# Swapping side chains in a minibinder against a Bacillus capsid protein

The target is a putative minor capsid protein from Bacillus, or possibly one domain of it: MVKPIPIQLLIHSVQYEEFKGSGSFGDEWEASKALTNVRVEAPTTLQRTETREDKVAQAILFYDCALSNPKNIQFKENDKITFNNKTMYVKTVDPIYGFTLHHYELVLV

The starting design is a helical minibinder of 78 residues: GKEEEEAEEMFEWIKEALEQKSFSLAILLIRFADKKHKKGMYNFLMRVIKYAEKKGIKISEDLREAIQYKLAEIEKEQ

Structure prediction before any mutation:
């Protein structure tokens, strides 16, 4: 895929906290930062079904490597996403390649 | 007109998404096209299906379901 995701679709901002790991008092996350120029969408029936065993998918987040900020995010499972005061967690990270890495699709639970 | 030009641009985006097998993005683009350009949506969706068939692209079940749901919805309205 050569072109970035159309900017008119990337109208959302979310709070992102990178997962640090599990400590003595449970799971820990890095300080919150905003992700801008992203898209939060309702999950498909299949996405909801695939995550049914653990948690029901709440949303899919699209992050465009060219247009979204900040750059060079290393998304991983259990990263925290807050959108409209709803906290969700990354269940899957799907990197999508054209010639190079083009965008990420995050299933949020 | 302007609506037709926007629909053609959206179809070009969907073709690229299909070729890269980004079917979740294709679904997003279809949802957006439906919100903006309700007229001609049946023909638009048939063009998406025919393009995938022409290129030998096996679309995901998610994308097939999204298209079939919308086609059925349009047929009930007529």
């Amino acid at each position: 895929m050569v072109k970035p995701i159309p900017i008119q679709l990337l109208i959302h901002s979310v709070q992102y906290e990178e997962f640090k790991g599990s400590g003595s008092f449970g799971d820990e996350w890095e300080a919150s930062k905003a992700l801008t120029n992203v898209r939060v969408e309702a999950p498909t029936t299949l996405q909801r079904t695939e995550t049914r065993e653990d948690k029901v998918a709440q949303a899919i987040l699209f992050y465009d490597c060219a247009l979204s900020n900040p750059k060079n995010i290393q998304f991983k499972e259990n990263d925290k996403i807050t959108f409209n005061n709803k906290t969700m967690y990354v269940k899957t990270v799907d990197p999508i390649y054209g010639f190079t890495l083009h965008h990420y699709e995050l299933v949020l639970v | 007109g302007k609506e037709e030009e926007e629909a053609e641009e959206m179809f070009e985006w969907i073709k690229e998404a299909l070729e890269q097998k980004s079917f979740s993005l294709a679904i997003l683009l279809i949802r957006f096209a439906d919100k903006k350009h309700k007229k001609g949506m049946y023909n638009f969706l048939m063009r998406v299906i025919k393009y995938a068939e022409k290129k030998g692209i096996k679309i995901s079940e998610d994308l097939r379901e999204a298209i079939q749901y919308k086609l059925a919805e349009i047929e009930k309205e007529q």

The site includes the target's N-terminal stretch from M1 to L9, strand residues such as R39, E41, F62, I96, H102, H103 and E105, and the segment from A42 to L46. It mixes nonpolar surface with charged and hydrogen-bonding groups. The binder meets it mainly with helices 1 and 2, with further contacts from helix 4.

All structures and binding outcomes here come from computation, and none from measurement. Each step makes one swap in the template, meaning the best design so far, which at first is the starting design.

## Step 1: L28F

Is L28F predicted to be good or bad for binding?

Result: Neither, and the template stays. In helix 2, phenylalanine lies against the same target residues as leucine: L9, R39, E41 and F62. The spot seems to accept a larger nonpolar group, although contacts elsewhere lapse, including the salt bridge from binder R31 to target E41.

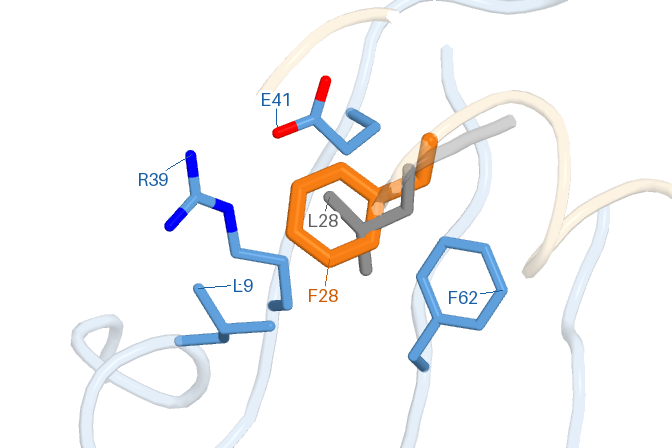
L28F is shown with the old side chain in gray, the new one in orange, and target L9, R39, E41 and F62 in blue. In every panel, a dashed line is a polar contact in that particular model; the discussion ignores those that don't recur across predictions.

## Step 2: L25A

Should I prioritize L25A when choosing which binders to make?

Result: No, predicted binding falls. This helix 2 leucine rests against target M1 and I5, whereas alanine only grazes target F62, H103 and E105. A lone methyl group is probably too small to cover the nonpolar surface here.

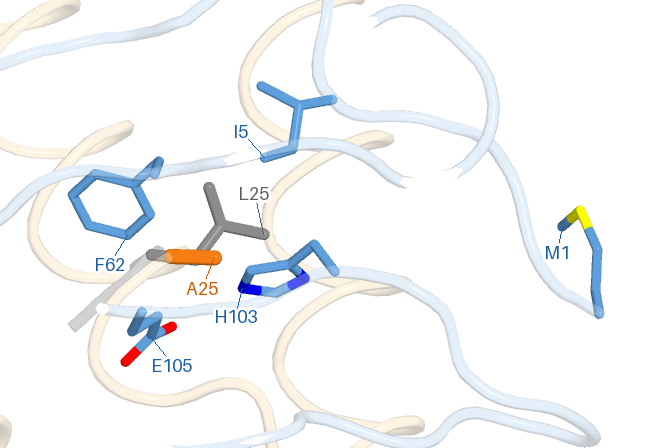
L25A appears with target M1, I5, F62, H103 and E105.

## Step 3: E16S

With E16S, would the binder be expected to hold the target more firmly?

Result: No, about as firmly as before, so the swap is left out. The helix 1 glutamate forms a salt bridge with target K3, while serine just brushes target V2, which binder Q20 now also contacts. The salt bridge appears to add little net benefit.

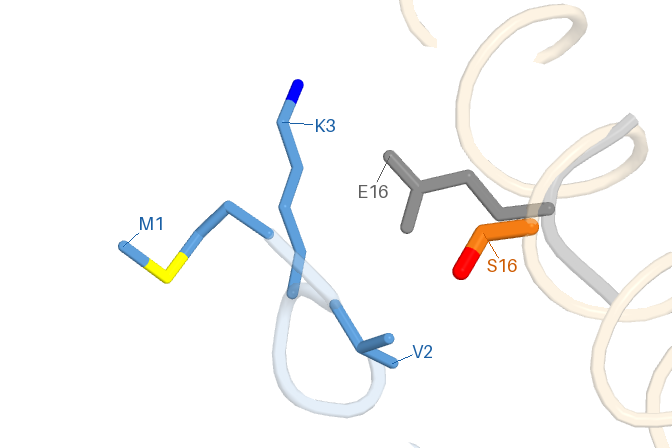
E16S is drawn beside target M1, V2 and K3.

## Step 4: D62F

True or false: compared with the template, D62F changes predicted binding very little.

Result: False; modelled binding deteriorates. The helix 4 aspartate hydrogen-bonds to target T44 and sits against T44 and L46. Phenylalanine's side chain cannot make that bond, which may explain the loss, but the new complex is too uncertain for its contacts to be read.

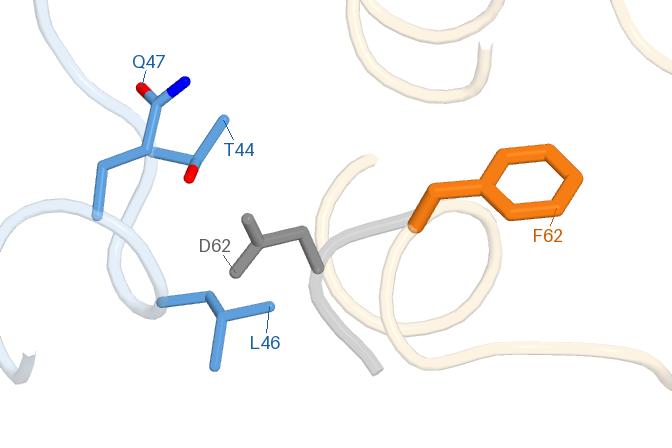
D62F is shown near target T44, L46 and Q47.

## Step 5: L25H

I am working through a panel of designs: does L25H make the binder stick better?

Result: No, it makes predicted binding far worse. Leucine's fit against target M1 and I5 gives way to a complex with no dependable arrangement. Histidine's rigid, polar ring is plausibly a poor substitute for a hydrocarbon chain in this space.

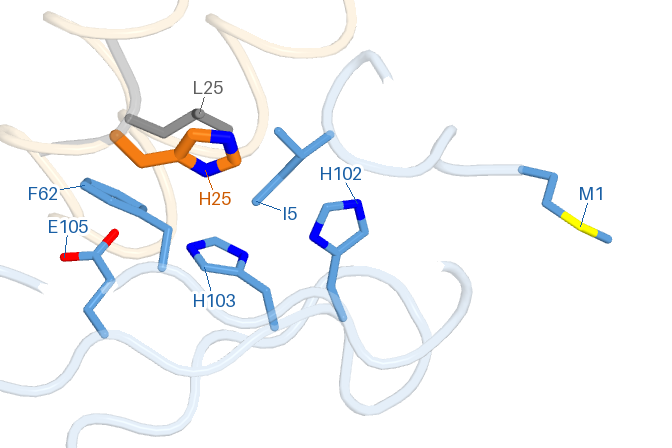
L25H is drawn among target M1, I5, F62, H102, H103 and E105.

## Step 6: F32L

Good or bad for predicted binding: F32L?

Result: Bad, and the template keeps phenylalanine. At this helix 2 position, both side chains lie against target Q8 and L9, so the contacts alone do not account for the decline.

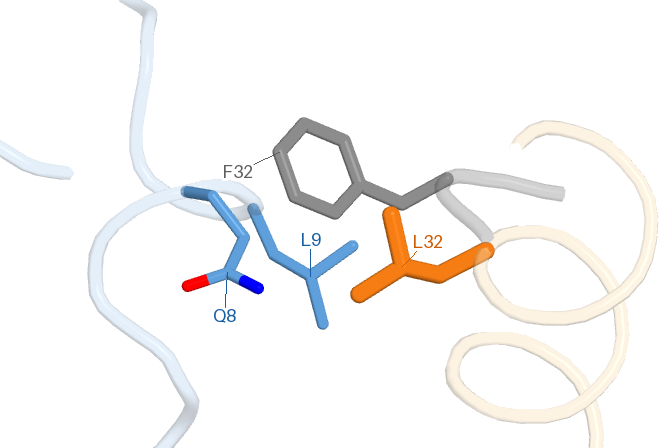
F32L appears beside target Q8 and L9.

## Step 7: L28H

Does L28H deserve priority among the binders to make?

Result: No, computed binding drops. Leucine nestles among target L9, R39, E41 and F62, but the histidine variant cannot be placed reliably. Since phenylalanine is tolerated here, polarity is a likelier problem than the presence of a ring.

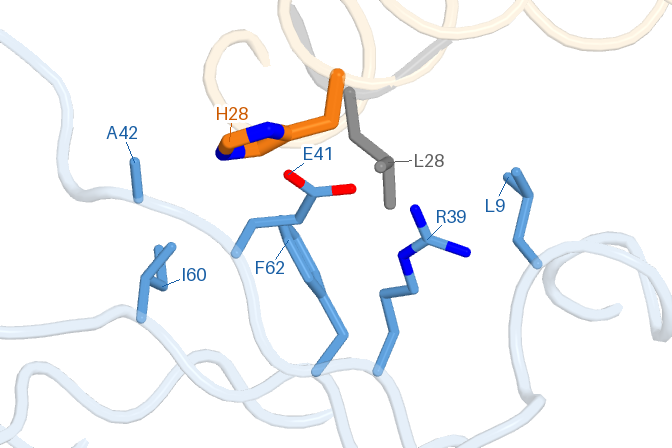
L28H is shown with target L9, R39, E41, A42, I60 and F62.

## Step 8: A17M

If the binder carried A17M, would its predicted hold be firmer?

Result: No, it would be less firm. Alanine in helix 1 hardly reaches target M1, while methionine extends to target I96. Elsewhere, binder F32 trades target Q8 for R39, and binder D62 gains a hydrogen bond to the backbone of target T45. These contacts give no clear reason for the loss, though the added bulk may shift how the binder sits.

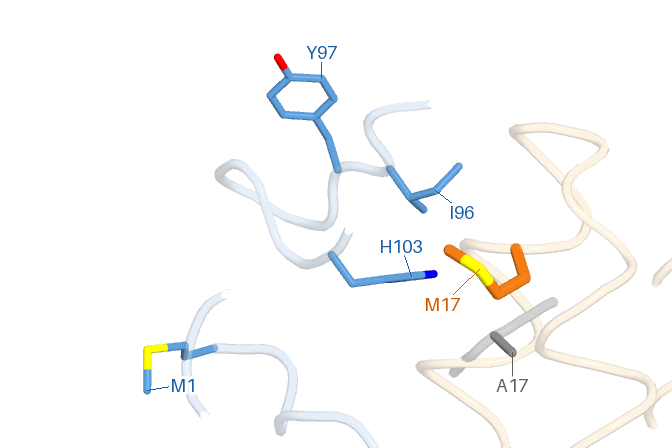
A17M is drawn with target M1, I96, Y97 and H103.

## Step 9: E16R

True or false: E16R leaves modelled binding close to the template's.

Result: True, and the template is unchanged. Arginine replaces the salt bridge to target K3 with a positive charge near that lysine. Neither removing nor reversing the charge matters much, perhaps because water screens these flexible side chains.

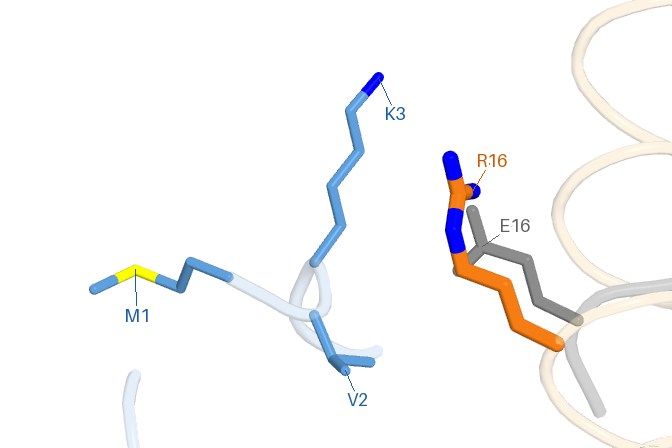
E16R appears next to target M1, V2 and K3.

## Step 10: L28N

I would appreciate your view: does L28N help the binder stick?

Result: No, predicted binding becomes much worse. Leucine's contacts with target L9, R39, E41 and F62 have no trustworthy counterpart in the new model. Asparagine is close to leucine in size, which points to the cost of burying a polar amide where hydrocarbon fits.

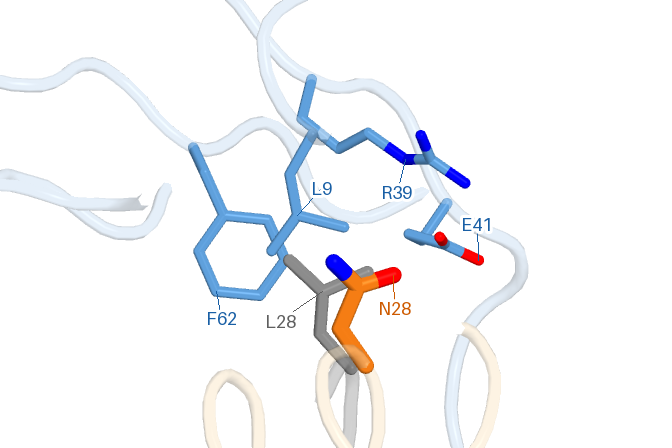
L28N is shown among target L9, R39, E41 and F62.

## Step 11: L25M

Is L25M good or bad for computed binding?

Result: Neither, so leucine stays. Methionine keeps the contact with target I5, gives up M1 and reaches target F62 and H103. Set beside alanine and histidine, it suggests that binder position 25 needs a sizeable nonpolar chain, with some freedom of shape.

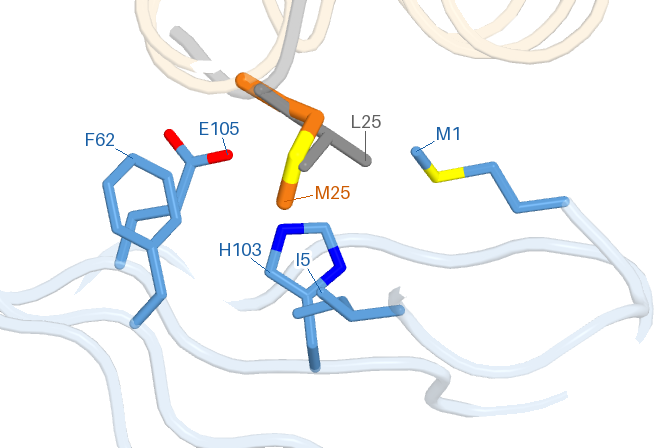
L25M is drawn with target M1, I5, F62, H103 and E105.

## Step 12: D62Y

Should D62Y go near the top of my list?

Result: No, predicted binding falls steeply. Aspartate sits by target T44 and L46 and hydrogen-bonds to T44, whereas the tyrosine variant finds no convincing placement. As with phenylalanine, a large ring may disturb a fit that suits a short polar group.

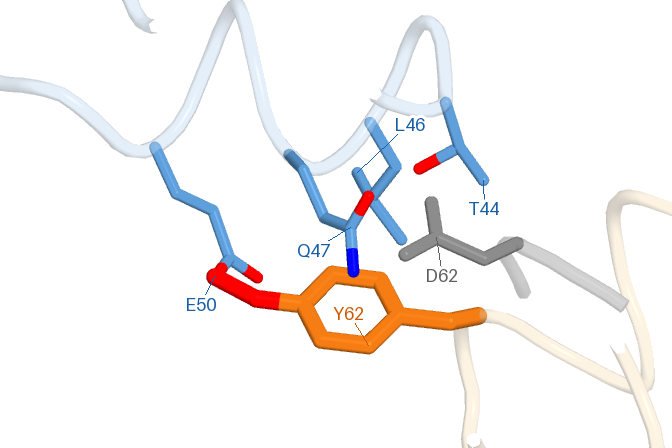
D62Y appears with target T44, L46, Q47 and E50.

## Step 13: L28K

Would the binder grip the target more firmly with L28K?

Result: No, the modelled grip is far weaker. Unlike leucine among target L9, R39, E41 and F62, lysine cannot be located with confidence. Target E41 might seem a natural partner, but burying a charge beside nonpolar residues and the positive R39 probably costs more than any pairing returns.

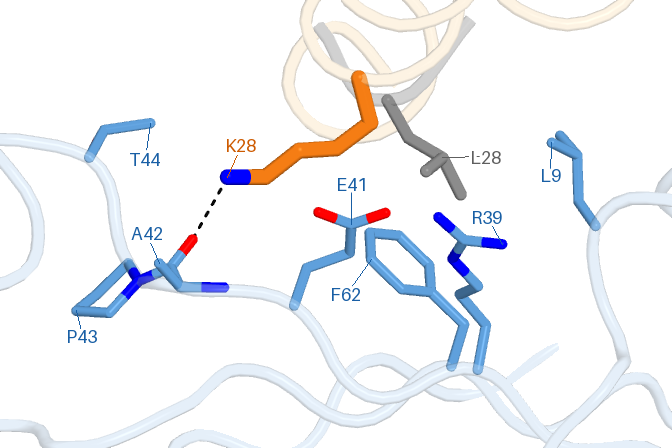
L28K is shown with target L9, R39, E41, A42, P43, T44 and F62.

## Step 14: E16Q

True or false: E16Q makes little difference to predicted binding.

Result: False; predicted binding improves greatly, and this design becomes the template. In place of the salt bridge, glutamine lies against target V2 and K3 and hydrogen-bonds to the K3 backbone and to target H102. Binder Q20 also gains contact with target G98.

Glutamine has glutamate's reach, but its neutral amide can donate hydrogen bonds as well as accept them. That combination probably matters, since neither the short serine nor the long, charged arginine brings a gain.

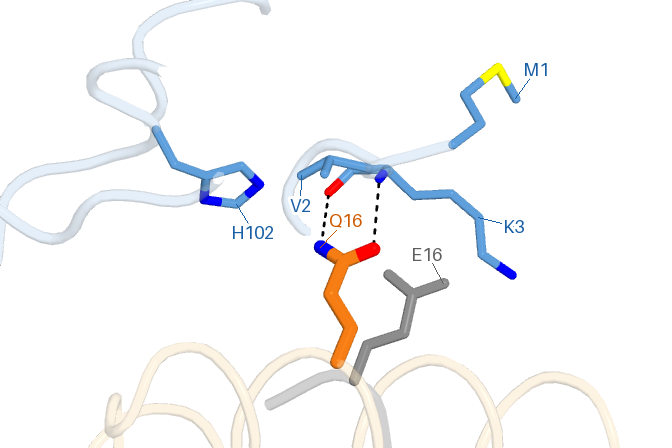
E16Q is drawn beside target M1, V2, K3 and H102.

## Step 15: F32I

As I compare designs, should I expect F32I to make the binder stick better?

Result: No, predicted binding stays roughly level, and the swap is not kept. Isoleucine retains target L9 but loses Q8. Binder L29 leaves target P6, while binder Q20 exchanges its contact with target G98 for a hydrogen bond to H102. These changes may offset each other. The template differs from the one used for F32L, so the two swaps are not directly comparable.

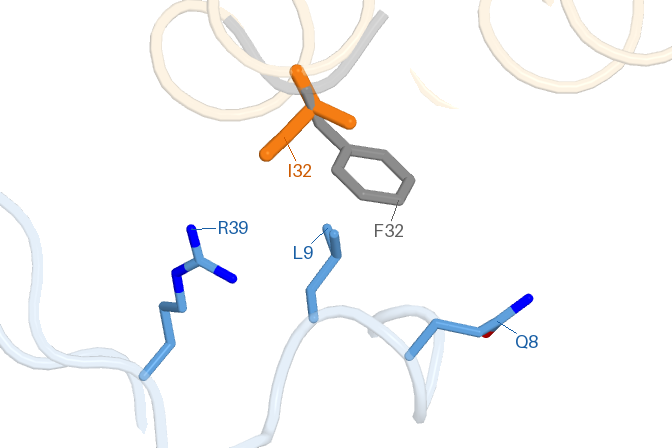
F32I appears near target Q8, L9 and R39.

## Step 16: W13Y

Good or bad for modelled binding: W13Y?

Result: Good, and it joins E16Q in the template. In helix 1, tyrosine rests on target K3 and P6 just as tryptophan does, while binder R31 loses its hydrogen bond to the backbone of target A42. The contacts do not explain the gain, though the smaller ring may sit more comfortably against the proline.

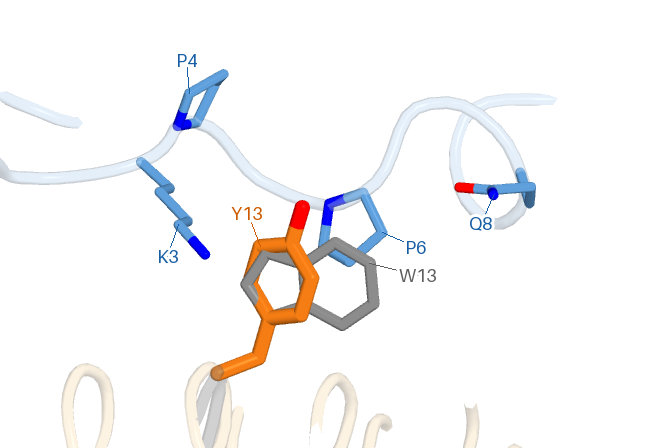
W13Y is shown with target K3, P4, P6 and Q8.

## Step 17: F23K

Is F23K worth prioritizing?

Result: No, expected binding drops sharply. Neither residue at this helix 2 position keeps a lasting contact with the target. Even so, binder S22 loses its hydrogen bond to target H103, and binder L28 loses touch with target R39. The effect looks indirect: phenylalanine may support the binder's own fold and so position its neighbours.

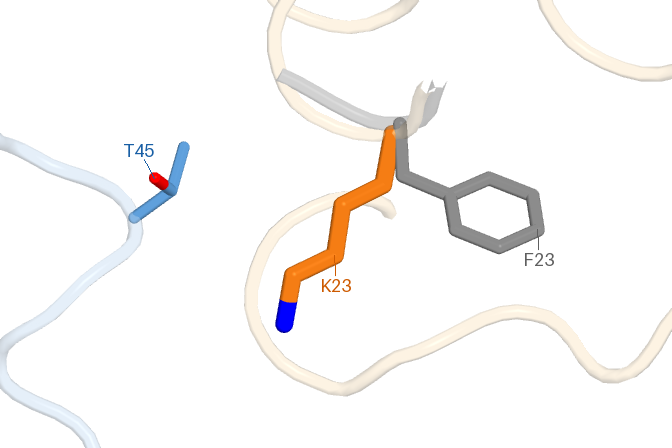
F23K is drawn with target T45.

## Step 18: D62Y

Had the current template carried D62Y, would it hold the target more firmly?

Result: No, it is predicted to hold less firmly. Here aspartate contacts only target L46, while tyrosine reaches L46, Q47 and E50 and hydrogen-bonds to E50. The wider contact does not explain the decline. Nor can loss of the hydrogen bond to target T44, which this template already lacks, so bulk is the more consistent suspect across the aromatic swaps.

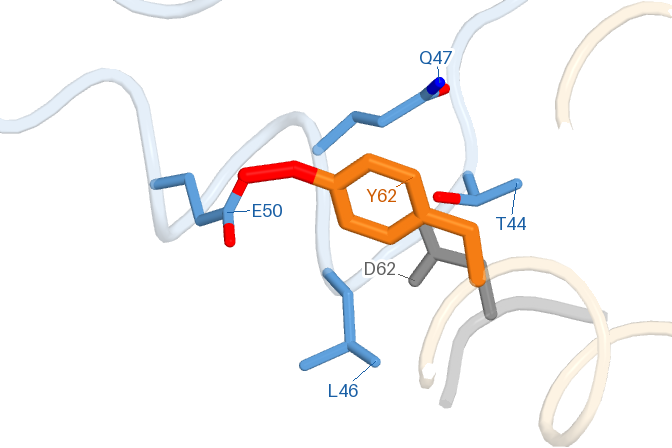
D62Y is shown beside target T44, L46, Q47 and E50.

## Step 19: L29F

True or false: L29F has little effect on computed binding.

Result: True, so leucine remains. In helix 2, phenylalanine keeps leucine's contact with target P6 and adds L9. Binder R31 regains its hydrogen bond to the backbone of target A42, but binder Q16 loses its bond to target H102. The gains and the loss may roughly cancel.

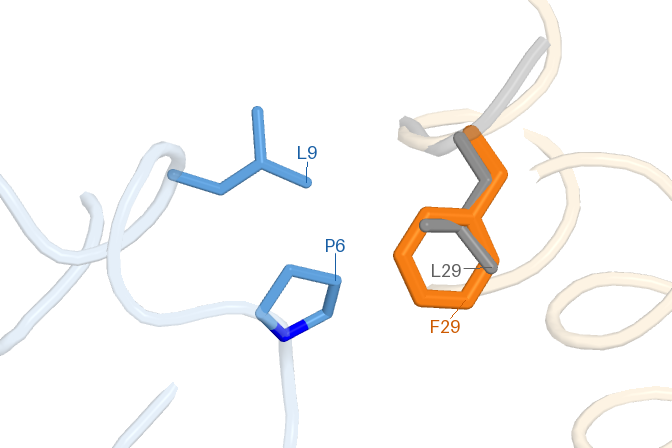
L29F appears next to target P6 and L9.

## The design with W13Y and E16Q

The best design overall carries W13Y and E16Q and is predicted to bind far better than the start, with an interface that is modelled confidently.

Its sequence is: GKEEEEAEEMFEYIKQALEQKSFSLAILLIRFADKKHKKGMYNFLMRVIKYAEKKGIKISEDLREAIQYKLAEIEKEQ

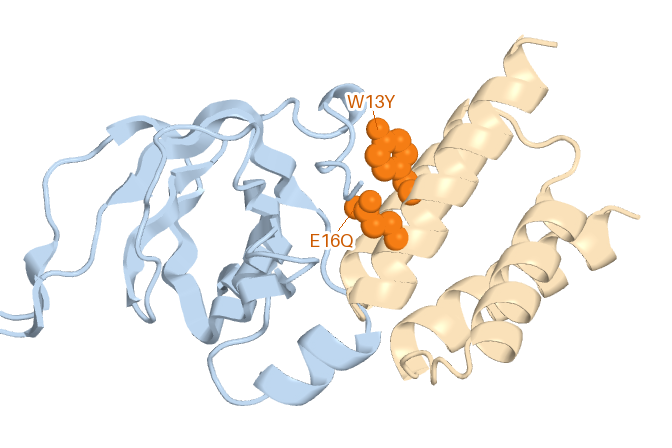
The whole final complex shows the target in pale blue and the binder in pale orange, with the changed side chains, Y13 and Q16, as orange spheres.

## What does this target want from a binder?

The predictions favor a nonpolar centre on binder helix 2, with L25 against target I5 and F62, and L28 among target L9, R39, E41 and F62. Methionine is tolerated at position 25 and phenylalanine at 28. Alanine or histidine at 25, and histidine, asparagine or lysine at 28, all weaken predicted binding. Nearby, binder position 29 accepts leucine or phenylalanine against target P6. At position 32, against target L9, phenylalanine fares better than leucine and, in a later template, about as well as isoleucine.

On helix 1, they favor glutamine at position 16, where it hydrogen-bonds to the target's K3 backbone and H102, and tyrosine over tryptophan at 13, against target K3 and P6. Matching the charge of target K3 appears to earn little.

Elsewhere in the binder, they favor alanine over methionine at 17, aspartate over an aromatic ring at 62, and phenylalanine over lysine at 23. These results caution against adding bulk merely to gain contacts, and against treating a residue as free to change because it does not touch the target.